# How does a nanobody grip a helix-turn-helix protein?

What is the target? It is a helix-turn-helix protein from Bifidobacterium, and the sequence shown may be one domain of it. Proteins with this fold often bind DNA.

Target sequence: MKTLSSFCKAMAQIMRSRMAFHDITQSEMAEAIGISQSQLSKILRAERTIDLETFEAFCETLGESTADLVKDGESIAERTKETNPDRYQPAAKFSLVEDNTRMIITRTACDE

What is the starting design? It is a nanobody, a small single-domain antibody that usually binds through three loops, CDR1, CDR2 and CDR3. Residues are numbered sequentially along each chain shown.

Starting design: EVQLVESGGGLVQAGGSLRLSCVASGIDIDFNLMAWYRQPPGNERDWVATILFSSTRYADSVKGRFTVSRDNAKNTLYLQMNSLEPEDTATYYCWDDENQIWGQGTLVTVSS

Modelled complex:
Amino acid sequence: MKTLSSFCKAMAQIMRSRMAFHDITQSEMAEAIGISQSQLSKILRAERTIDLETFEAFCETLGESTADLVKDGESIAERTKETNPDRYQPAAKFSLVEDNTRMIITRTACDE
Amino acid sequence: EVQLVESGGGLVQAGGSLRLSCVASGIDIDFNLMAWYRQPPGNERDWVATILFSSTRYADSVKGRFTVSRDNAKNTLYLQMNSLEPEDTATYYCWDDENQIWGQGTLVTVSS
């Protein structure tokens, strides 16, 4: 995978910021959620995706809502789409769009 | 150019109030963890307050007296300092954690 989507990058930023806000180190968080510090570091740098169960554990460790973090990440990604659309990286390769009488699948736009 | 510029420092009598501003340029600080630090004369830089979205944290020495806030429309971070004590004398710096940058600082002197 060459680069992660803008949303994944936004989530990595949110996760880094919440760890800093709670004064928790990468070593402490990795131990709490049951992955290596190396893997957590890749997730926090947006070099690797995070699965849902690991993300749930991350939020539980901080006492934070998964919905709240996702909402914050969506806000950041939407700002990128609004202010710098040429740099916006969608995750989906194809999406449904409405055509006269039915939904059809079209290729999504991609930066570069 | 990316920079943070603090202002609002000065000389104030003990028990007085000051409001510091930190104006960001070249970056949008809406979604970033932002913080205030201070460096008393001849001492190390100490953490004062942190803000991330609507969440705030304060050093014990300033709780109840200082309030961190921001105005996203003005791209500006604030520190309201009330009931100032001579021990609050320091150069105050703002910090953007995502971009890892400091402002140049603003001097606050509290006389007895």

How does it sit? In the model, it lies across two helical stretches of the target, one running from Gln13 to Phe21 and the other from Asp72 to Arg79. In CDR1, the binder's Asp28 and Asp30 form salt bridges with the target's Arg79, Phe31 rests against Ser75, Ile76 and Arg79, Asn32 hydrogen-bonds to Gln13, and Leu33 sits against Ser17, Ala20 and Phe21. In CDR2, Thr50, Leu52, Ser55 and Arg57 gather around the target's Phe21, while Phe53 reaches Ile14 and Asp72. In CDR3, Glu98 pairs with Arg16 and touches Gln13.

Are these measurements? No: every structure and every binding outcome here comes from computation, not from the laboratory.

Each candidate below changes the best design so far and is compared with it.

## 1. Phe53 to Val

Phe53, in CDR2, rests against the target's Ile14 and Asp72. Can a smaller nonpolar side chain do the same job?

Result: The candidate is predicted to bind far worse, so the best design so far keeps Phe53. Val53 makes only light contact with the target's Arg18 and Asp72, and Ile14 is lost, although the binder's Phe31 now reaches Asp72. Val is probably too small to cover this patch.

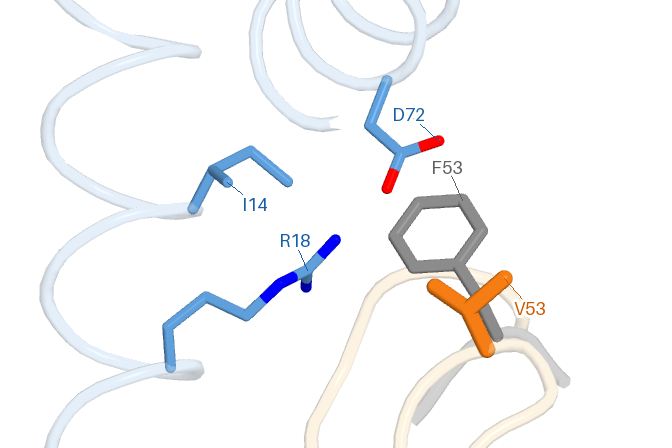
Phe53 to Val in close-up, with the old side chain gray, the new one orange and the target's Ile14, Arg18 and Asp72 blue. These views use one predicted model apiece and draw its polar contacts as dashes; only those that persist from model to model count as bonds in the text.

## 2. Phe31 to Asn and Ser55 to Trp

Phe31, in CDR1, lies against the target's Ser75, Ile76 and Arg79. Ser55, in CDR2, touches the target's Phe21. What happens when the first becomes small and polar and the second large and aromatic?

Result: This pair is predicted to bind far worse and is not carried forward. The model settles on no reliable placement, so there are no new contacts to read. Asn31 offers less nonpolar surface and Trp55 needs more room; either mutation could be responsible.

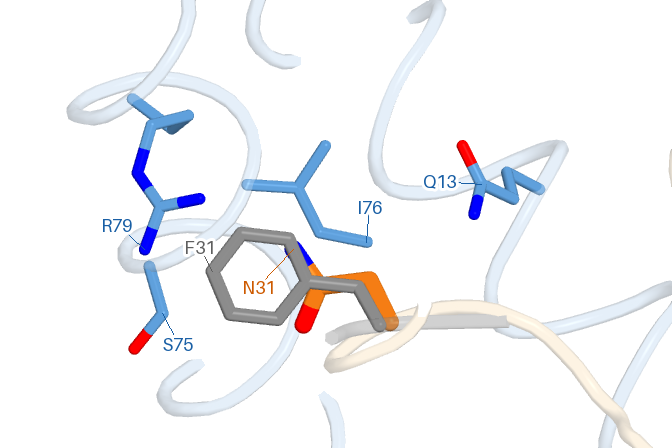
Phe31 to Asn, laid onto the earlier design's pose, near the target's Gln13, Ser75, Ile76 and Arg79.

## 3. Leu52 to His and Arg57 to Tyr

Both residues are in CDR2. Leu52 sits against the target's Ser17, Arg18 and Phe21; Arg57 touches Phe21, and its side chain hydrogen-bonds to that residue's backbone. Can two ring-bearing side chains replace them?

Result: No; the candidate is predicted to bind far worse, and the best design so far is unchanged. Its pose is too uncertain to show what replaces the old contacts. His52 is more polar than Leu and Tyr57 lacks the positive charge of Arg, but the two effects cannot be separated.

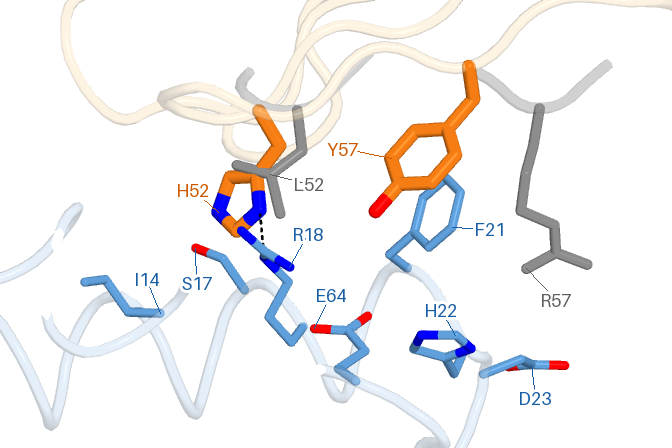
Leu52 to His and Arg57 to Tyr, with the target's Ile14, Ser17, Arg18, Phe21, His22, Asp23 and Glu64.

## 4. Phe31 to Leu and Arg57 to Phe

Phe31 still covers the target's Ser75, Ile76 and Arg79, and Arg57 still holds the backbone of Phe21. Does the interface accept a smaller nonpolar residue at 31 together with an aromatic one at 57?

Result: The double mutation is predicted to bind far worse and is dropped. Again the modelled complex is not dependable enough to give contacts. Phe57 cannot supply the charged, hydrogen-bonding group of Arg57, which may matter, but this candidate alone does not say which mutation does the harm.

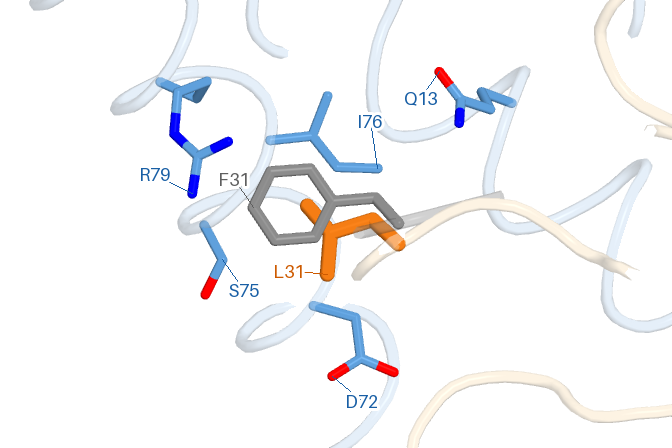
Phe31 to Leu, laid onto the earlier design's pose, near the target's Gln13, Asp72, Ser75, Ile76 and Arg79.

## 5. Leu33 to Ala and Thr56 to Leu

Leu33, in CDR1, sits against the target's Ser17, Ala20 and Phe21. Thr56, in CDR2, only grazes Phe21. How does the design fare when nonpolar bulk is removed at 33 and added at 56?

Result: It is predicted to bind worse, and both original residues stay. Ala33 has only slight contact with the same three target residues, and Leu56 touches Phe21 no more than Thr did. Elsewhere, the binder's Phe31 gains a backbone hydrogen bond to Ser17, and Asp97 meets Ala20. The smaller Ala33 probably leaves surface uncovered, though the two mutations were not tested apart.

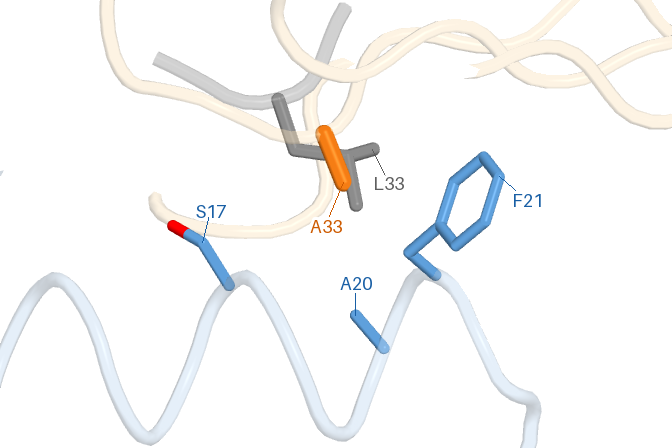
Leu33 to Ala beside the target's Ser17, Ala20 and Phe21.

## 6. Phe53 to Met and Thr56 to Ser

Phe53 touches the target's Ile14 and Asp72, and Thr56 lightly meets Phe21. Will a flexible nonpolar chain at 53 serve, with a slightly smaller residue at 56?

Result: The candidate is predicted to bind worse, so neither mutation is kept. Met53 still rests on Asp72 but loses Ile14, while Ser56 keeps the same faint contact with Phe21. The lost nonpolar contact with Ile14 is a plausible part of the cost.

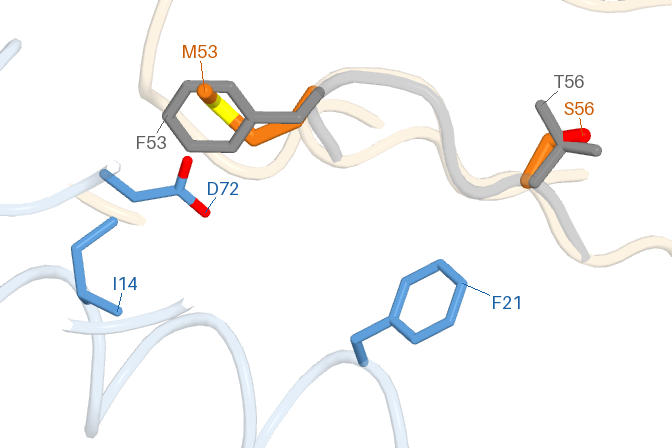
Phe53 to Met and Thr56 to Ser, with the target's Ile14, Phe21 and Asp72.

## 7. Thr56 to His

Thr56 lies at the margin of the interface, just reaching the target's Phe21. Does a larger ring there find more to hold?

Result: The candidate is predicted to bind about as well as the best design so far, which keeps Thr56. His56 makes the same light contact with Phe21, which fits a side chain that contributes little either way.

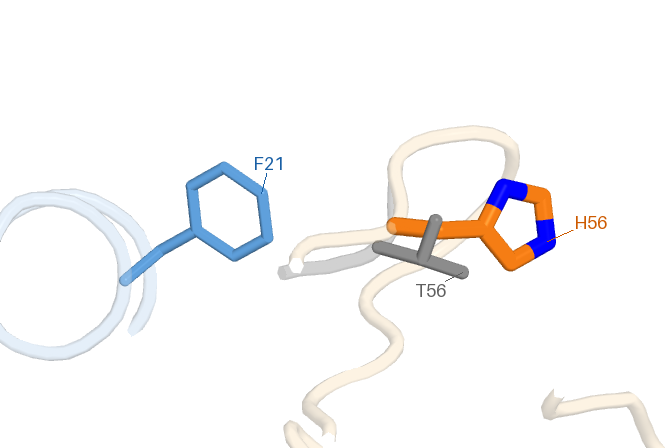
Thr56 to His beside the target's Phe21.

## 8. Phe53 to Gln

Phe53 offers an aromatic face to the target's Ile14 and Asp72. Could a polar side chain do better by bonding with Asp72?

Result: It is predicted to bind worse, and Phe53 remains. Gln53 does form a hydrogen bond to Asp72, and the binder's Phe31 also reaches that residue, but the contact with Ile14 disappears and the binder's Leu33 loses Ser17. One hydrogen bond probably does not repay the lost nonpolar contact.

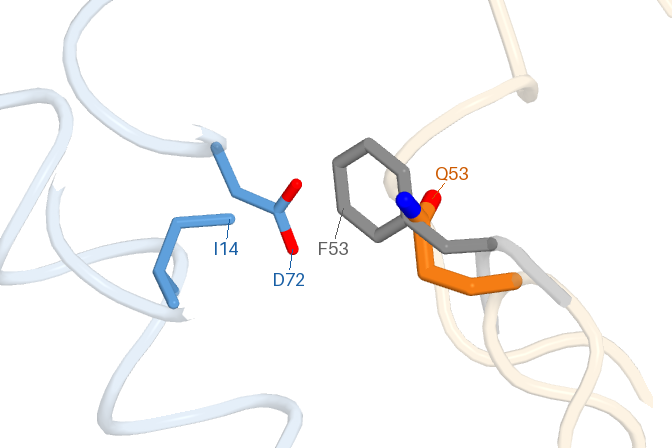
Phe53 to Gln beside the target's Ile14 and Asp72.

## 9. Asp30 to Ser and Leu33 to Lys

Both positions are in CDR1. Asp30 forms a salt bridge with the target's Arg79, and Leu33 lies against Ser17, Ala20 and Phe21. What follows when the first loses its charge and the second gains one?

Result: This candidate is predicted to bind far worse and is set aside. The model cannot place it reliably, so its contacts are unknown. Ser30 cannot pair with Arg79, and Lys33 puts a charge where a nonpolar residue sat; their shares of the loss remain unknown.

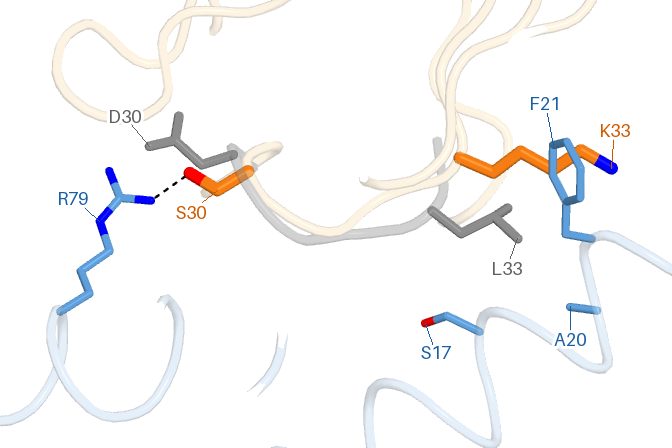
Leu33 to Lys and Asp30 to Ser, with the target's Ser17, Ala20, Phe21 and Arg79.

## 10. Phe31 to Leu

Phe31 rests against the target's Ser75, Ile76 and Arg79. What does Leu do here when nothing else changes?

Result: The candidate is predicted to bind better, so Leu31 is carried forward in the new best design so far. Leu31 keeps all three contacts. Around it, the binder's Asp28 now also lies against Arg79, Leu52 reaches Ile14, and Phe53 touches Ser75. The smaller side chain may let its neighbors settle closer.

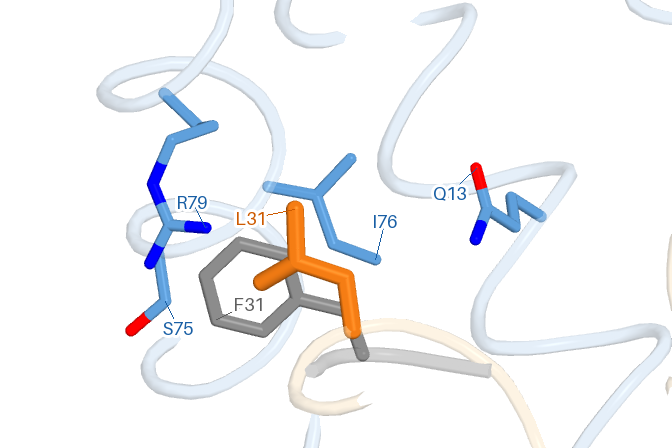
Phe31 to Leu beside the target's Gln13, Ser75, Ile76 and Arg79.

## 11. Leu33 to Ile

Leu33 covers the target's Ser17, Ala20 and Phe21. Ile is equally nonpolar and has the same number of atoms, so is it an even exchange?

Result: Not according to the model: the candidate is predicted to bind far worse, and Leu33 stays. No trustworthy pose emerges, so the contacts cannot explain the loss. Since size and polarity barely change, the different branching of Ile is a possible cause.

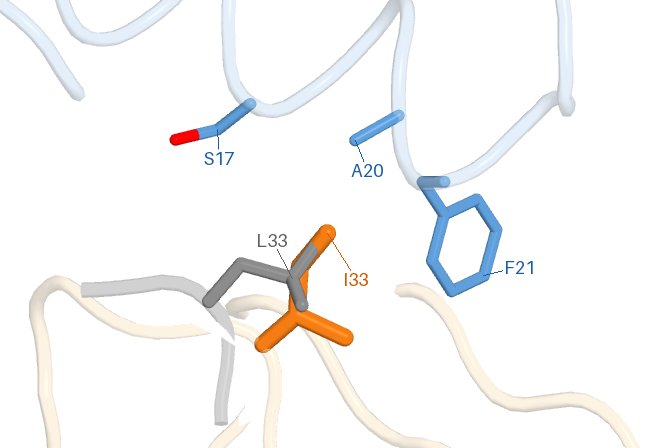
Leu33 to Ile beside the target's Ser17, Ala20 and Phe21.

## 12. Phe53 to Arg

In the best design so far, Phe53 touches the target's Ile14, Asp72, Ser75 and Ile76. Can a positive charge make more of the acidic Asp72?

Result: The candidate is predicted to bind far worse and is not adopted. Arg53 does form a salt bridge with Asp72, yet it loses Ile14, Ser75 and Ile76. Two binder neighbors also retreat: Leu33 from Ser17 and Leu52 from Ile14. The new charge pair probably cannot make up for so much lost packing.

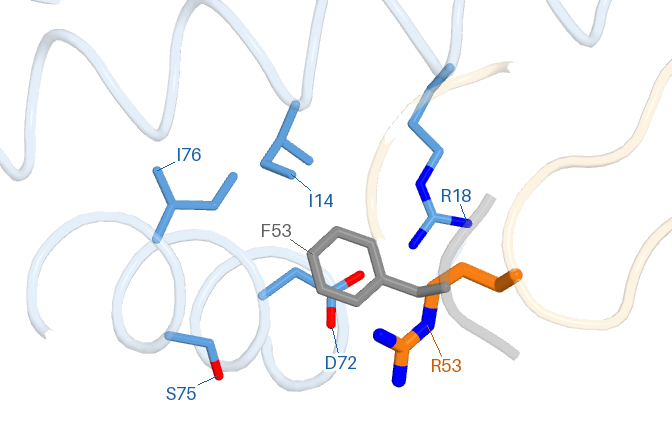
Phe53 to Arg, with the target's Ile14, Arg18, Asp72, Ser75 and Ile76.

## 13. Leu52 to Tyr and Arg57 to Trp

Leu52 now rests against the target's Ile14, Ser17, Arg18 and Phe21, and Arg57 still hydrogen-bonds through its side chain to the backbone of Phe21. Is there room for two large aromatic residues?

Result: The pair is predicted to bind far worse, leaving the best design so far as it was. The model gives no firm pose to examine. Extra bulk at 52 and the missing charge at 57 are both possible causes, and nothing here separates them.

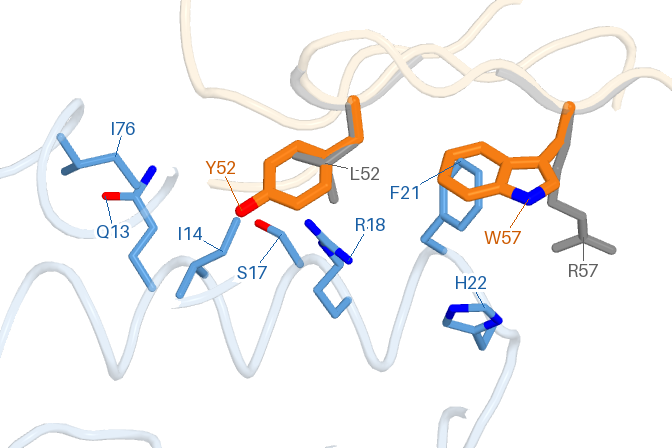
Leu52 to Tyr and Arg57 to Trp, laid onto the earlier design's pose, near the target's Gln13, Ile14, Ser17, Arg18, Phe21, His22 and Ile76.

## 14. Leu31 to Phe and Glu98 to Asp

Leu31 lies on the target's Ser75, Ile76 and Arg79. Glu98, in CDR3, touches Gln13 and forms a salt bridge with Arg16. What if 31 returns to Phe while the acid at 98 becomes shorter?

Result: The candidate is predicted to bind far worse, and both mutations are refused. Phe31 recovers the same three contacts, but Asp98 only skims Gln13 and Ser17, and the salt bridge is gone. Elsewhere in the binder, Asp28 no longer rests on Arg79, Asn32 loses its hydrogen bond to Gln13, and Leu33 leaves Ser17. Asp is probably too short to hold Arg16, though the effects of the two mutations remain mixed.

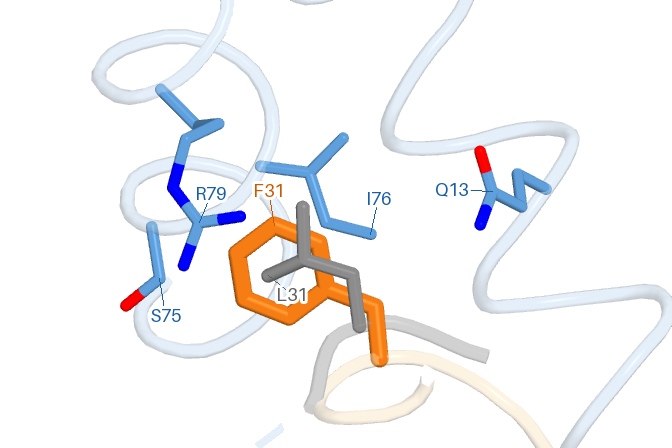
Leu31 to Phe beside the target's Gln13, Ser75, Ile76 and Arg79.

## 15. Leu31 to Tyr

Leu31 sits against the target's Ser75, Ile76 and Arg79. Would an aromatic ring with a polar hydroxyl suit the same place?

Result: It is predicted to bind worse, so Leu31 stays. Tyr31 touches all three residues, but the binder's Phe53 loses Ser75. The bulkier side chain may crowd its neighbor.

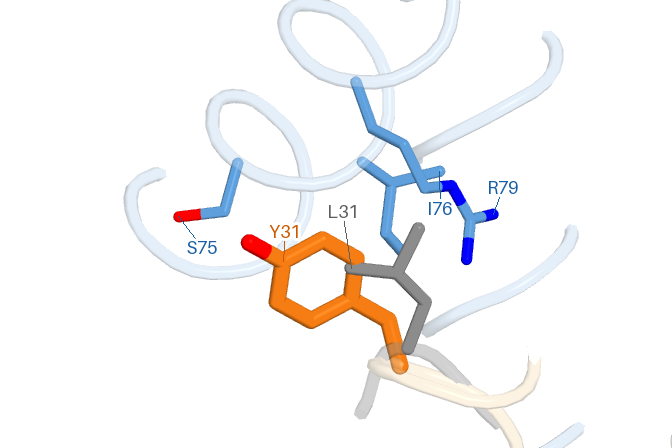
Leu31 to Tyr beside the target's Ser75, Ile76 and Arg79.

## 16. Phe53 to Arg and Thr56 to Gln

Phe53 spans the target's Ile14, Asp72, Ser75 and Ile76, and Thr56 only brushes Phe21. Does Arg53 fare differently with a longer polar partner at 56?

Result: The candidate is predicted to bind far worse, and neither mutation is kept. Arg53 again pairs with Asp72 and gives up its other three contacts, while Gln56 still just brushes Phe21. The binder's Leu31 loses Arg79 and its Leu52 loses Ile14. As before, the charge pair probably does not offset the lost packing.

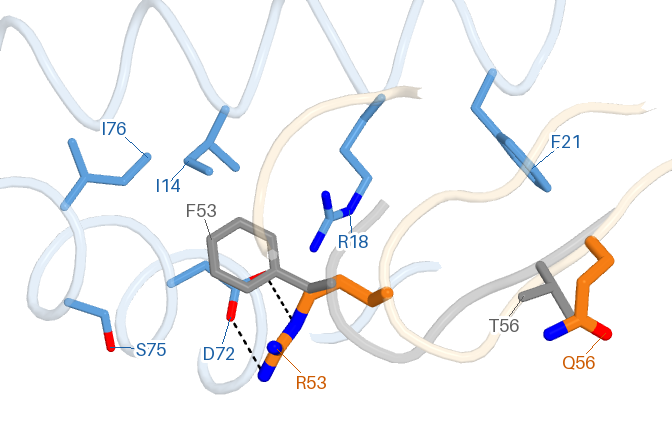
Phe53 to Arg and Thr56 to Gln, with the target's Ile14, Arg18, Phe21, Asp72, Ser75 and Ile76.

## 17. Arg57 to Lys and Asp97 to Phe

Arg57 touches the target's Phe21 and hydrogen-bonds to its backbone. Asp97, in CDR3, has only a faint contact with Ala20. What does a different positive residue at 57 do alongside an aromatic one at 97?

Result: The pair is predicted to bind better, and both mutations enter the new best design so far. Lys57 keeps the old contacts and adds a salt bridge with the target's Asp23. Phe97 rests against Arg16, Ser17 and Ala20. The added charge pair and nonpolar surface both plausibly help, but their shares are unknown.

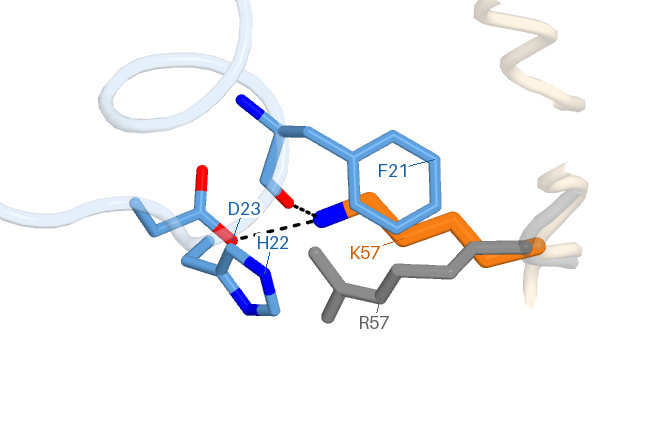
Arg57 to Lys beside the target's Phe21, His22 and Asp23.

## 18. Thr56 to Glu

Thr56 still has only a glancing contact with the target's Phe21. Does a negative charge matter at this margin?

Result: The candidate is predicted to bind about equally well, and Thr56 is retained. Glu56 makes the same slight contact with Phe21, consistent with a position that carries little of the interface.

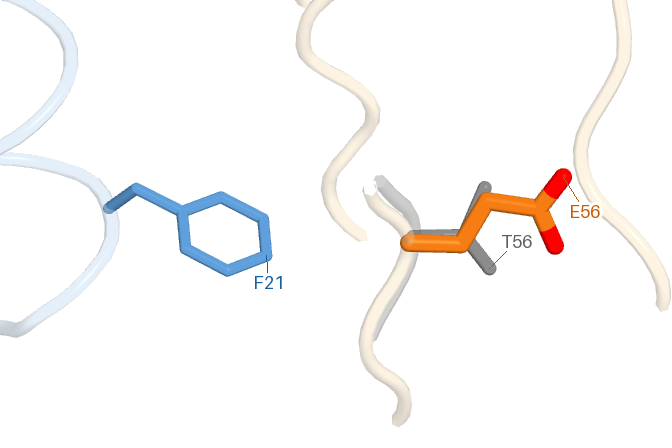
Thr56 to Glu beside the target's Phe21.

## The final design

Which design is best overall? It is the one carrying Phe31 to Leu, Arg57 to Lys and Asp97 to Phe, and it is predicted to bind far better than the starting design.

Final design: EVQLVESGGGLVQAGGSLRLSCVASGIDIDLNLMAWYRQPPGNERDWVATILFSSTKYADSVKGRFTVSRDNAKNTLYLQMNSLEPEDTATYYCWDFENQIWGQGTLVTVSS

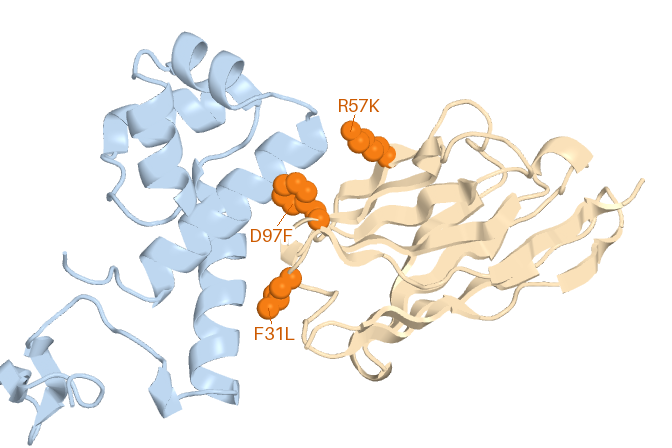
The whole final complex, with the target pale blue, the binder pale orange and the side chains that differ from the start shown as orange spheres.

## What does this target want from a binder?

The predictions favor a nonpolar core flanked by well-placed charges. At binder position 53, they favor Phe, which reaches the target's Ile14 and Asp72; Val, Gln and Arg all do worse there, as does Met alongside a second mutation. Bonding to Asp72 at the expense of Ile14 is a poor exchange.

Position 31 favors Leu over Phe and Tyr against Ser75, Ile76 and Arg79. Position 33 favors Leu itself: even Ile is predicted to cost a great deal, while Ala and Lys fail only in company with other mutations. Leu52 also looks worth keeping, though its replacements were never tested alone.

At 57, a positive side chain that holds the backbone of Phe21 looks best, and Lys may add a pairing with Asp23. Tyr, Phe and Trp all appear in failed pairs. The Phe57 case is the most telling, because its partner, Leu31, is predicted to help on its own. Phe at 97 is promising but was tested only together with Lys57.

Acidic residues suit the places facing the target's arginines: Asp28 and Asp30 near Arg79, and Glu98 near Arg16. The evidence for keeping Asp30 and Glu98 comes from paired mutations, and Asp28 was never varied. Position 56 is tolerant, with His and Glu making no clear difference, so effort is better spent elsewhere.